Designing an antibody against an acidic helix in a DUF2922 protein

A helix that displays glutamates beside hydrophobic side chains poses an awkward chemical problem. Carboxylates are costly to bury without polar partners, while the greasy groups next door prefer to be shielded from water. This was the surface presented by a DUF2922 domain-containing protein from an unclassified Geomicrobium, and the binder was an antibody Fv. All structures and binding effects described here were computed, not measured.

Target, possibly one domain of the protein: MTENLELRFRNSENRMSTLSIPEPAHTLTAEQLEMTMNTIIEENVFTSSGGDLATIVDARIVTRTVEPLFEATNEQ

Starting Fv: VH: QVQLQQPGAELVKPGASVKLSCKASGYTFTDYTMNWVKQRPGQGLEWIGNIYPYNGRTNYNEKFKRKATLTVDTSSSTAYMQLSSLTSDDSAVYYCVRREKGGGESFYWGQGTLVTVSA VL: DIVMTQAAPSVSVTPGESVSISCRSSKSVLHPLVGLLLYWFLQRPGQSPQLLIYRASNRASGVPDRFSGSGSGTAFTLRISRVEAEDVGVYYCLQRLDMPMTFGAGTKLELK

In silico complex, binder last:
Amino acid sequence: MTENLELRFRNSENRMSTLSIPEPAHTLTAEQLEMTMNTIIEENVFTSSGGDLATIVDARIVTRTVEPLFEATNEQ
Amino acid sequence: QVQLQQPGAELVKPGASVKLSCKASGYTFTDYTMNWVKQRPGQGLEWIGNIYPYNGRTNYNEKFKRKATLTVDTSSSTAYMQLSSLTSDDSAVYYCVRREKGGGESFYWGQGTLVTVSA
Amino acid sequence: DIVMTQAAPSVSVTPGESVSISCRSSKSVLHPLVGLLLYWFLQRPGQSPQLLIYRASNRASGVPDRFSGSGSGTAFTLRISRVEAEDVGVYYCLQRLDMPMTFGAGTKLELK
């Protein structure tokens, strides 16, 4: 089971752009997340294929689990 | 082209309240945090707090939490700061400030409002 | 609160020469995703502050290359070479890593 913190923005072409942070160390408050995302936009340190990050959409934790359905093992 | 318009001066009596305005133009008002800064005559700068106009959420410097109340009117693209229970210590210039993003990295400052608290 | 200390309240410099202005923070101003959230402003007499340097070392648009910023972690320096009369004013550092954002007390630059 893995967790990613997804910070979702719209870029200057009004398309979604996501900054994904793997294995976040702890849950941040909505206030802290909003502050971080505004700082990211204002300092303009990330870019996307649709231009600079422009507005905040949301932040979320995405959990991925793998359930194996098949393994190619050789057994006699 | 970004402009932050503030009244030049306000004369108020001790114990009263005043509501300072900052009218924004030249950009999408709801996309940017608005900050407020105090400067007493001949002294340095103090950050009071900010407000995100999209949702009205505020952050205050604890020093000003019982003095200042930040609001916005998105229909008029205007940010407000109300200062309550005025004393002579509140006599200062108050700036509204927005950070520019992208290629030239700048801050847009209003011209400041001089608040004078006098009996 | 992060305390920003500008040890010198004023500096005097002969026009054409260089000066450095120091700023220290009580804790690191490094943001892990953004970098050093340290800024320098000049406030000329009767004017609003003007940004000179953002994120410790980047010159703002329109700022001459005789202004440069350097530093890391908690110690920062603004260097002004070939000082001109228009450089007179008060220089402030600002951190925006933590709330509340805080300024140094300012360093006034004067010409000899």

Heavy and light chain residues carry the prefixes H: and L:, target residues carry none, and numbering is sequential along each chain. Each mutant was made from, and compared with, the best design so far, called the parent.

The first mutant combined H:Arg57 to Ile, L:Leu37 to Tyr, L:Arg55 to Lys and L:Arg96 to Asn, and was strongly disfavored by the calculation. In the parent, H:Arg57 in CDR-H2 formed a salt bridge with Glu34, L:Arg55 in CDR-L2 with Glu43, and L:Arg96 in CDR-L3 with Glu42 and Glu43. L:Leu37 in CDR-L1 lay against Thr39 and Glu43. The mutant could not be placed reliably. Losing positive charge opposite an acidic helix may have hurt, but no edit could be singled out.

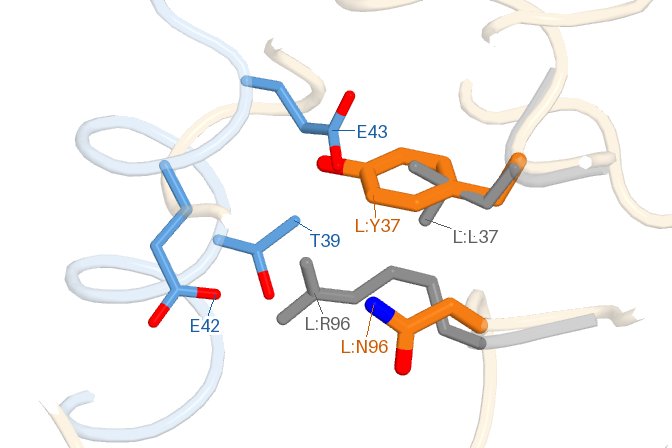
L:Arg96 to Asn and L:Leu37 to Tyr, overlaid on the parent's pose near Thr39, Glu42 and Glu43, with old side chains gray, new ones orange and target residues blue. Throughout, dashed lines are the polar contacts of just the one model drawn; the text follows the consensus of the predictions, so the two can differ.

L:Val34 to Asn, in CDR-L1, was expected to reduce affinity sharply. The valine had nestled among Thr39, Ile40, Glu43 and Val45, where the helix gives way to a loop. No dependable pose emerged for asparagine, whose amide probably gave up water for little return among those methyl groups.

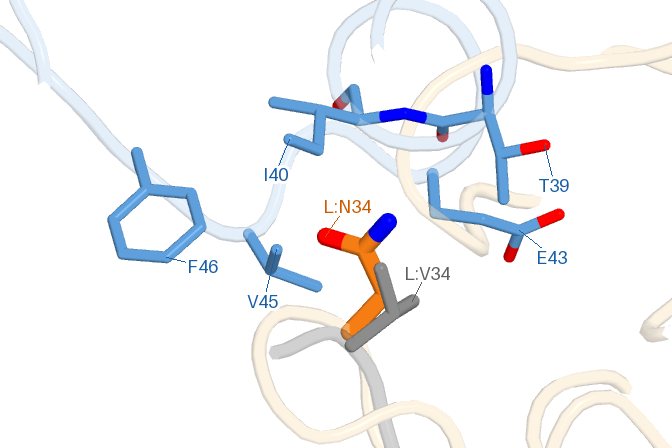
L:Val34 to Asn, overlaid on the parent's pose beside Thr39, Ile40, Glu43, Val45 and Phe46.

The calculation disfavored H:Gly102 to Leu in CDR-H3. The glycine had only grazed Asn44, and the mutant's placement was uncertain, so contacts explained little. The loop may have needed glycine's flexibility or small size.

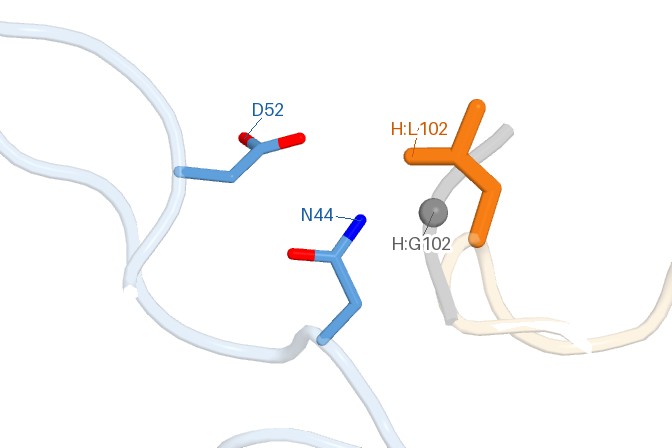
H:Gly102 to Leu near Asn44 and Asp52.

With L:Val34 to Ser, the expected loss of affinity was large. Again no trustworthy pose replaced valine's contacts with Thr39, Ile40, Glu43 and Val45. Serine is smaller than valine, so crowding was an unlikely cause. Together with asparagine, it suggested that this spot needed nonpolar surface.

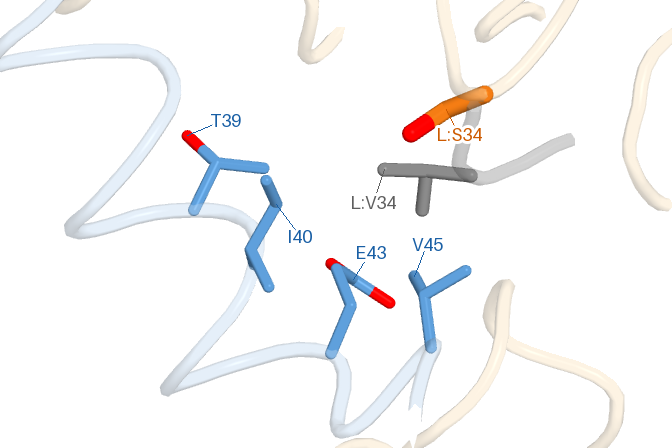
L:Val34 to Ser among Thr39, Ile40, Glu43 and Val45.

H:Arg99 to Leu, in CDR-H3, was expected to reduce affinity. Arginine had rested against Glu42 and formed a salt bridge with Glu43. The mutant's binding mode was unresolved, but leucine offers nothing to a carboxylate, a plausible reason for the loss.

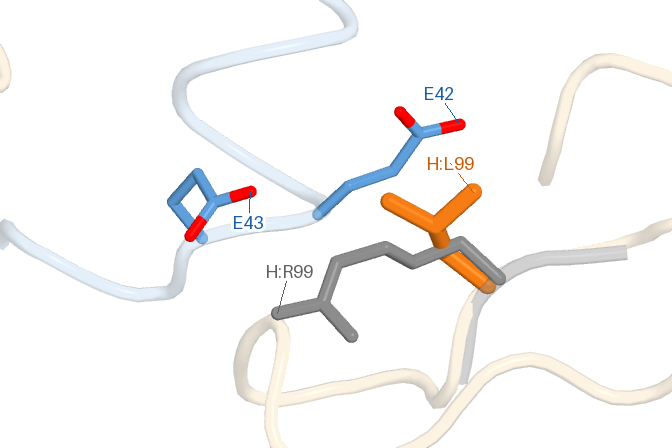
H:Arg99 to Leu opposite Glu42 and Glu43.

L:Met99 to Phe, in CDR-L3, was favored by the calculation and became the parent. Both side chains packed against Met35, and the rigid aromatic face may have suited that flexible, sulfur-bearing partner better. Elsewhere, H:Tyr54 gained packing with Glu34 and Ile56 while L:Leu33 lost its contact with Phe46, so the benefit was not necessarily local.

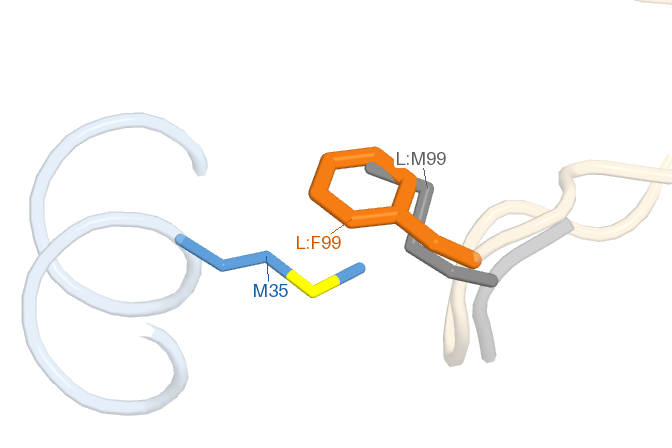
L:Met99 to Phe beside Met35.

The next mutant carried H:Asp31 to Ala, H:Tyr54 to Asp, H:Arg99 to Gly and H:Glu100 to Asp. It was expected to reduce affinity greatly, and its pose was unreliable. H:Asp31 in CDR-H1 had merely brushed Ala54 and Thr55, as H:Glu100 in CDR-H3 had Glu42. H:Tyr54 in CDR-H2, however, had hydrogen-bonded to Glu34 and Asn38 and packed on Ile56. Aspartate there would likely repel Glu34, and glycine could not replace the salt bridge from H:Arg99.

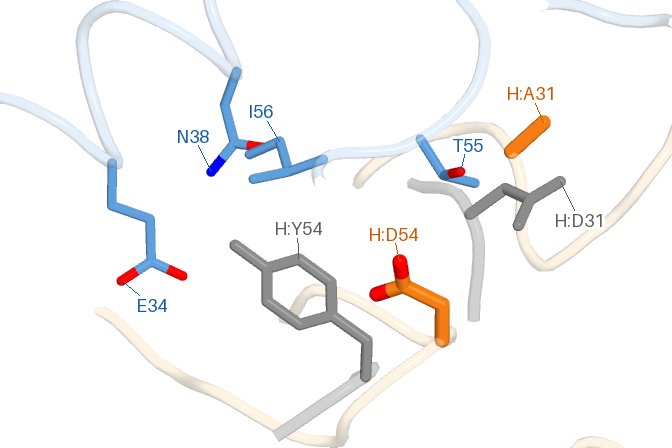
H:Tyr54 to Asp and H:Asp31 to Ala near Glu34, Asn38, Thr55 and Ile56.

Together, H:Pro53 to Leu, H:Lys101 to Arg, H:Gly103 to Ser and L:Asp98 to Glu were expected to enhance affinity, and all were carried forward. H:53 in CDR-H2 made no lasting contact either way. In CDR-H3, lysine had packed on Ile41 and Ala54, whereas arginine kept only Ile41, and the new serine skimmed Glu42 as well as Asn44. L:98 in CDR-L3 stayed in marginal contact with Met35. L:Arg96 gained a hydrogen bond to Thr39, but these small shifts did not clearly explain the gain.

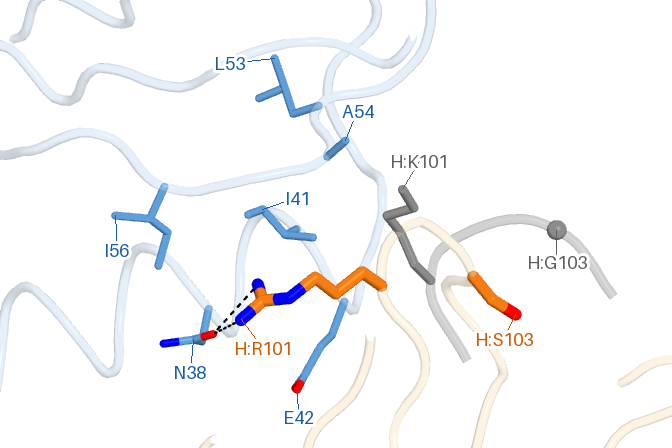
H:Lys101 to Arg and H:Gly103 to Ser near Asn38, Ile41, Glu42, Leu53, Ala54 and Ile56.

A mutant with H:Tyr52 to Ile, H:Tyr54 to Gly, H:Arg101 to Lys and L:Arg96 to Tyr was heavily disfavored by the calculation and gave no convincing pose. The parent's CDR-H2 tyrosines had covered Glu34 and Asn38, H:Arg101 had leaned on Ile41, and L:Arg96 had engaged Thr39, Glu42 and Glu43. Removing both rings plausibly left one end of the site poorly covered.

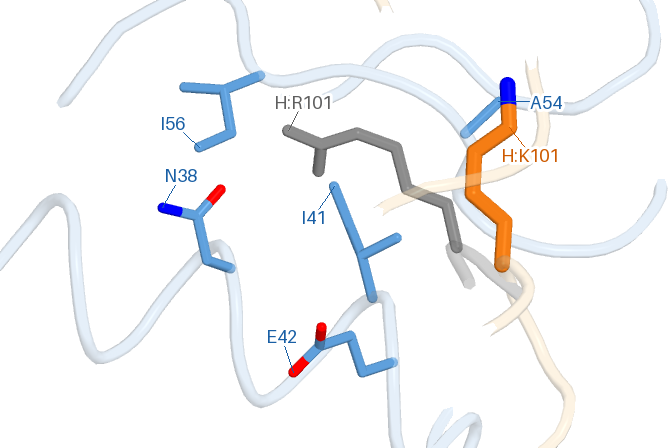
H:Arg101 to Lys near Asn38, Ile41, Glu42, Ala54 and Ile56.

Combining H:Tyr54 to Arg, H:Arg101 to Lys, L:Leu33 to Val and L:Leu97 to Met brought a steep expected drop in affinity. Arginine at H:54 touched Thr55 instead of reproducing tyrosine's contacts with Glu34, Asn38 and Ile56. H:Tyr52 and H:Asn55 also lost contacts with Glu34, although H:Arg57 gained packing there, and H:Arg99 lost its packing on Glu42. Lysine regained Ala54, L:33 in CDR-L1 traded Ile21 for Ile40 and Phe46, and L:97 in CDR-L3 still only brushed Met35. Extra positive charge near a glutamate apparently did not guarantee a useful pairing.

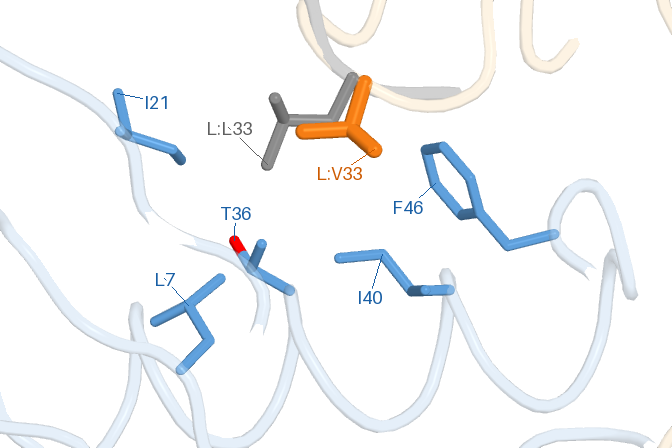
L:Leu33 to Val near Leu7, Ile21, Thr36, Ile40 and Phe46.

The calculation strongly disfavored the combination of H:Tyr54 to Gly, H:Arg57 to Asn, L:Val34 to Ala and L:Leu37 to Phe. The heavy chain edits removed hydrogen-bonding and salt-bridge partners of Glu34, while the light chain edits reshaped the packing around Thr39 and Glu43. With no reliable pose, either region could have been responsible.

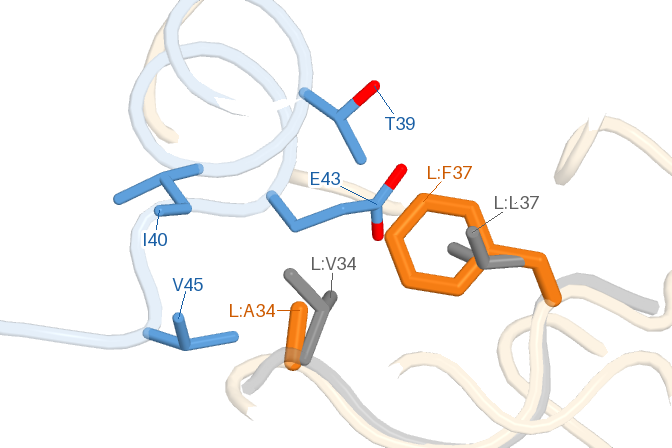
L:Val34 to Ala and L:Leu37 to Phe beside Thr39, Ile40, Glu43 and Val45.

H:Tyr52 to Ile, H:Tyr54 to Gly, L:Arg96 to Tyr and L:Phe99 to Leu were jointly expected to reduce affinity by a wide margin. Isoleucine scarcely reached Glu34 and Asn38, glycine made no lasting contact, and H:Asn55 lost its hydrogen bond to Glu34. The new tyrosine hydrogen-bonded to Glu42 in place of arginine's salt bridges, leucine still packed on Met35, and L:Val34 lost Thr39. The loosened grip around Glu34 was a likely contributor.

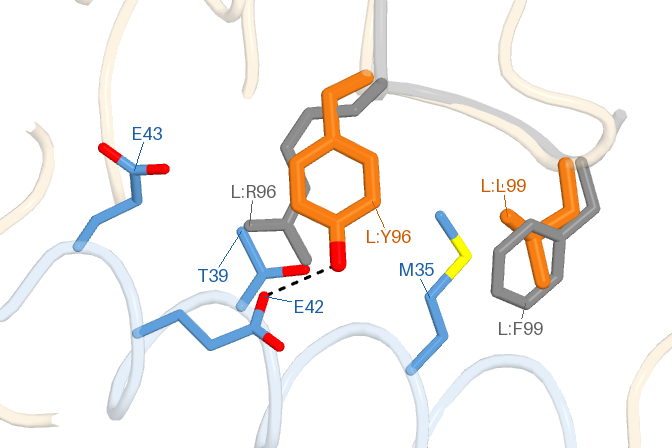
L:Arg96 to Tyr and L:Phe99 to Leu near Met35, Thr39, Glu42 and Glu43.

The mutant bearing H:Glu105 to Pro, L:Val34 to Ile, L:Arg96 to Gly and L:Leu97 to Val was favored by the calculation and became the parent. Proline in CDR-H3 packed on Glu43, where glutamate had made no steady contact and had, in the starting design, sat close to that like charge. Isoleucine kept valine's partners with a little more nonpolar bulk, and L:97 remained at the fringe of Met35. Glycine gave up arginine's salt bridges and its hydrogen bond to Thr39, so these were dispensable in this combination. Removing an acid and a base together may have preserved the charge balance, though no edit was tested alone.

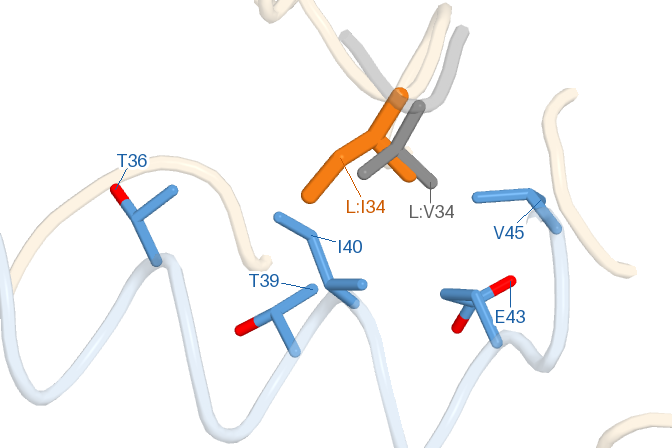
L:Val34 to Ile among Thr36, Thr39, Ile40, Glu43 and Val45.

For H:Arg57 to Tyr, L:Leu33 to Ile, L:Ile34 to Val and L:Val97 to Ser, the expected reduction in affinity was large. Tyrosine only grazed Glu34, giving up the salt bridge, and H:Tyr54 lost its hydrogen bond to Asn38. L:33 added Ile40 and Phe46 to its contact with Ile21, while L:34 and L:97 kept their neighbors. The wider hydrophobic contact may have been outweighed by the polar losses.

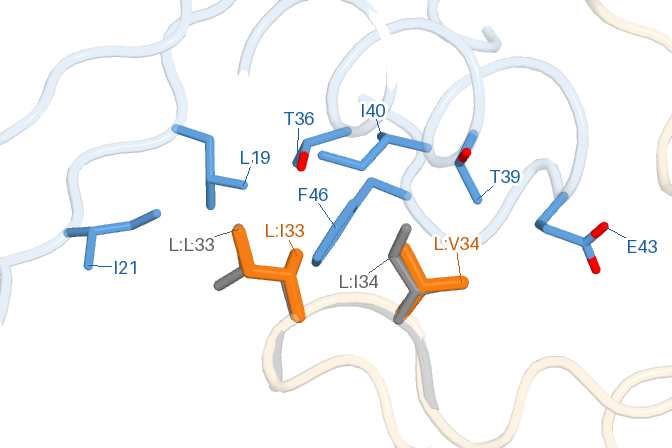
L:Ile34 to Val and L:Leu33 to Ile near Leu19, Ile21, Thr36, Thr39, Ile40, Glu43 and Phe46.

Another mutant joined H:Tyr52 to His, H:Arg99 to His, L:His31 to Gln and L:Met101 to Val, and was strongly disfavored by the calculation. H:His52 made hydrogen bonds to Glu34 and Asn38, but H:Tyr54 and H:Asn55 lost theirs. H:His99, probably neutral, hydrogen-bonded to Glu42 where arginine had paired with both Glu42 and Glu43. Glutamine in CDR-L1 touched Thr36 without histidine's hydrogen bond, and valine in CDR-L3 just reached Met35. New contacts from H:Thr33 to Glu42 and L:Ile34 to Thr36 evidently did not compensate.

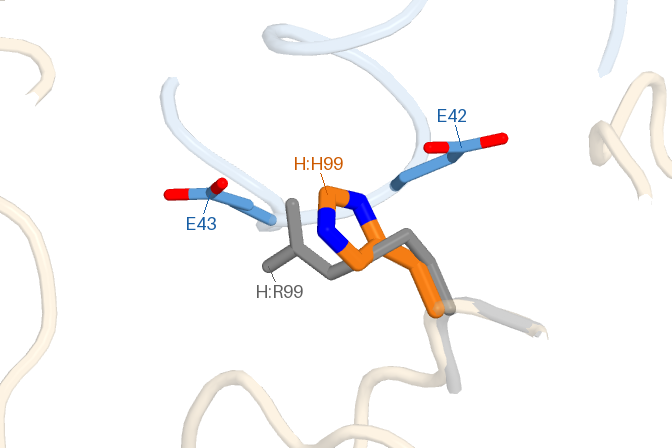
H:Arg99 to His opposite Glu42 and Glu43.

H:Tyr52 to Trp was expected to reduce affinity. Tryptophan kept the packing on Glu34 and Asn38 and also reached Met35, so the contacts did not account for the loss. The larger ring may simply have fitted less comfortably.

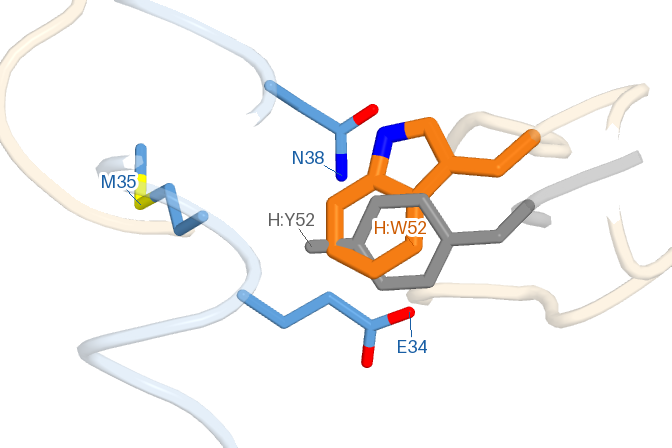
H:Tyr52 to Trp beside Glu34, Met35 and Asn38.

The best design overall was therefore the thirteenth mutant, with H:Leu53, H:Arg101, H:Ser103, H:Pro105, L:Ile34, L:Gly96, L:Val97, L:Glu98 and L:Phe99. The calculation favored it greatly over the start, although its interface was modelled with only moderate confidence.

Final Fv: VH: QVQLQQPGAELVKPGASVKLSCKASGYTFTDYTMNWVKQRPGQGLEWIGNIYLYNGRTNYNEKFKRKATLTVDTSSSTAYMQLSSLTSDDSAVYYCVRRERGSGPSFYWGQGTLVTVSA VL: DIVMTQAAPSVSVTPGESVSISCRSSKSVLHPLIGLLLYWFLQRPGQSPQLLIYRASNRASGVPDRFSGSGSGTAFTLRISRVEAEDVGVYYCLQGVEFPMTFGAGTKLELK

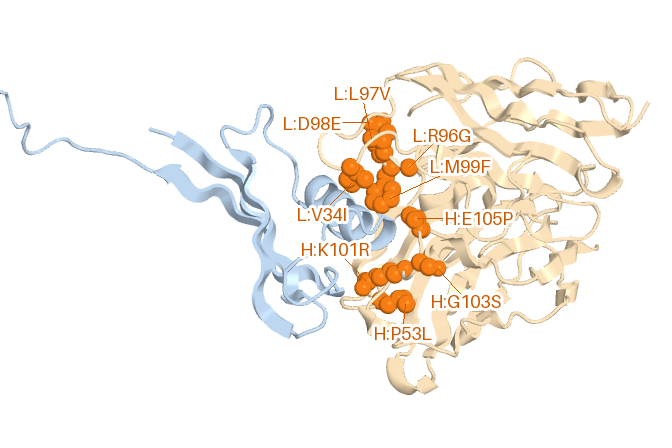
The whole final complex, with the target pale blue, the binder pale orange and side chains that differ from the start as orange spheres.

The predictions favored a binder that gave each contacted glutamate well-placed polar partners. Glu34 was held by hydrogen bonds from H:Tyr54 and H:Asn55 and a salt bridge from H:Arg57, with H:Tyr52 packed alongside. Glu42 and Glu43 paired with H:Arg99, supported by H:Thr33 at the former and L:Tyr39 and L:Arg55 at the latter. Around these, the preferred design placed a branched hydrophobic residue at L:34 against Ile40 and Val45, phenylalanine at L:99 against Met35, and arginine at H:101 against Ile41 and Ala54, with L:Leu33 and L:Leu37 adding packing and L:His31 bonding to Thr36.

Single edits argued against small polar residues at L:34, leucine at H:99 or H:102, and tryptophan at H:52. Every mutant that replaced H:Tyr54 or H:Arg57 was also disfavored, though always with other edits present. Extra contacts did not guarantee higher predicted affinity, and not every salt bridge was needed, since the most favored design did without L:Arg96.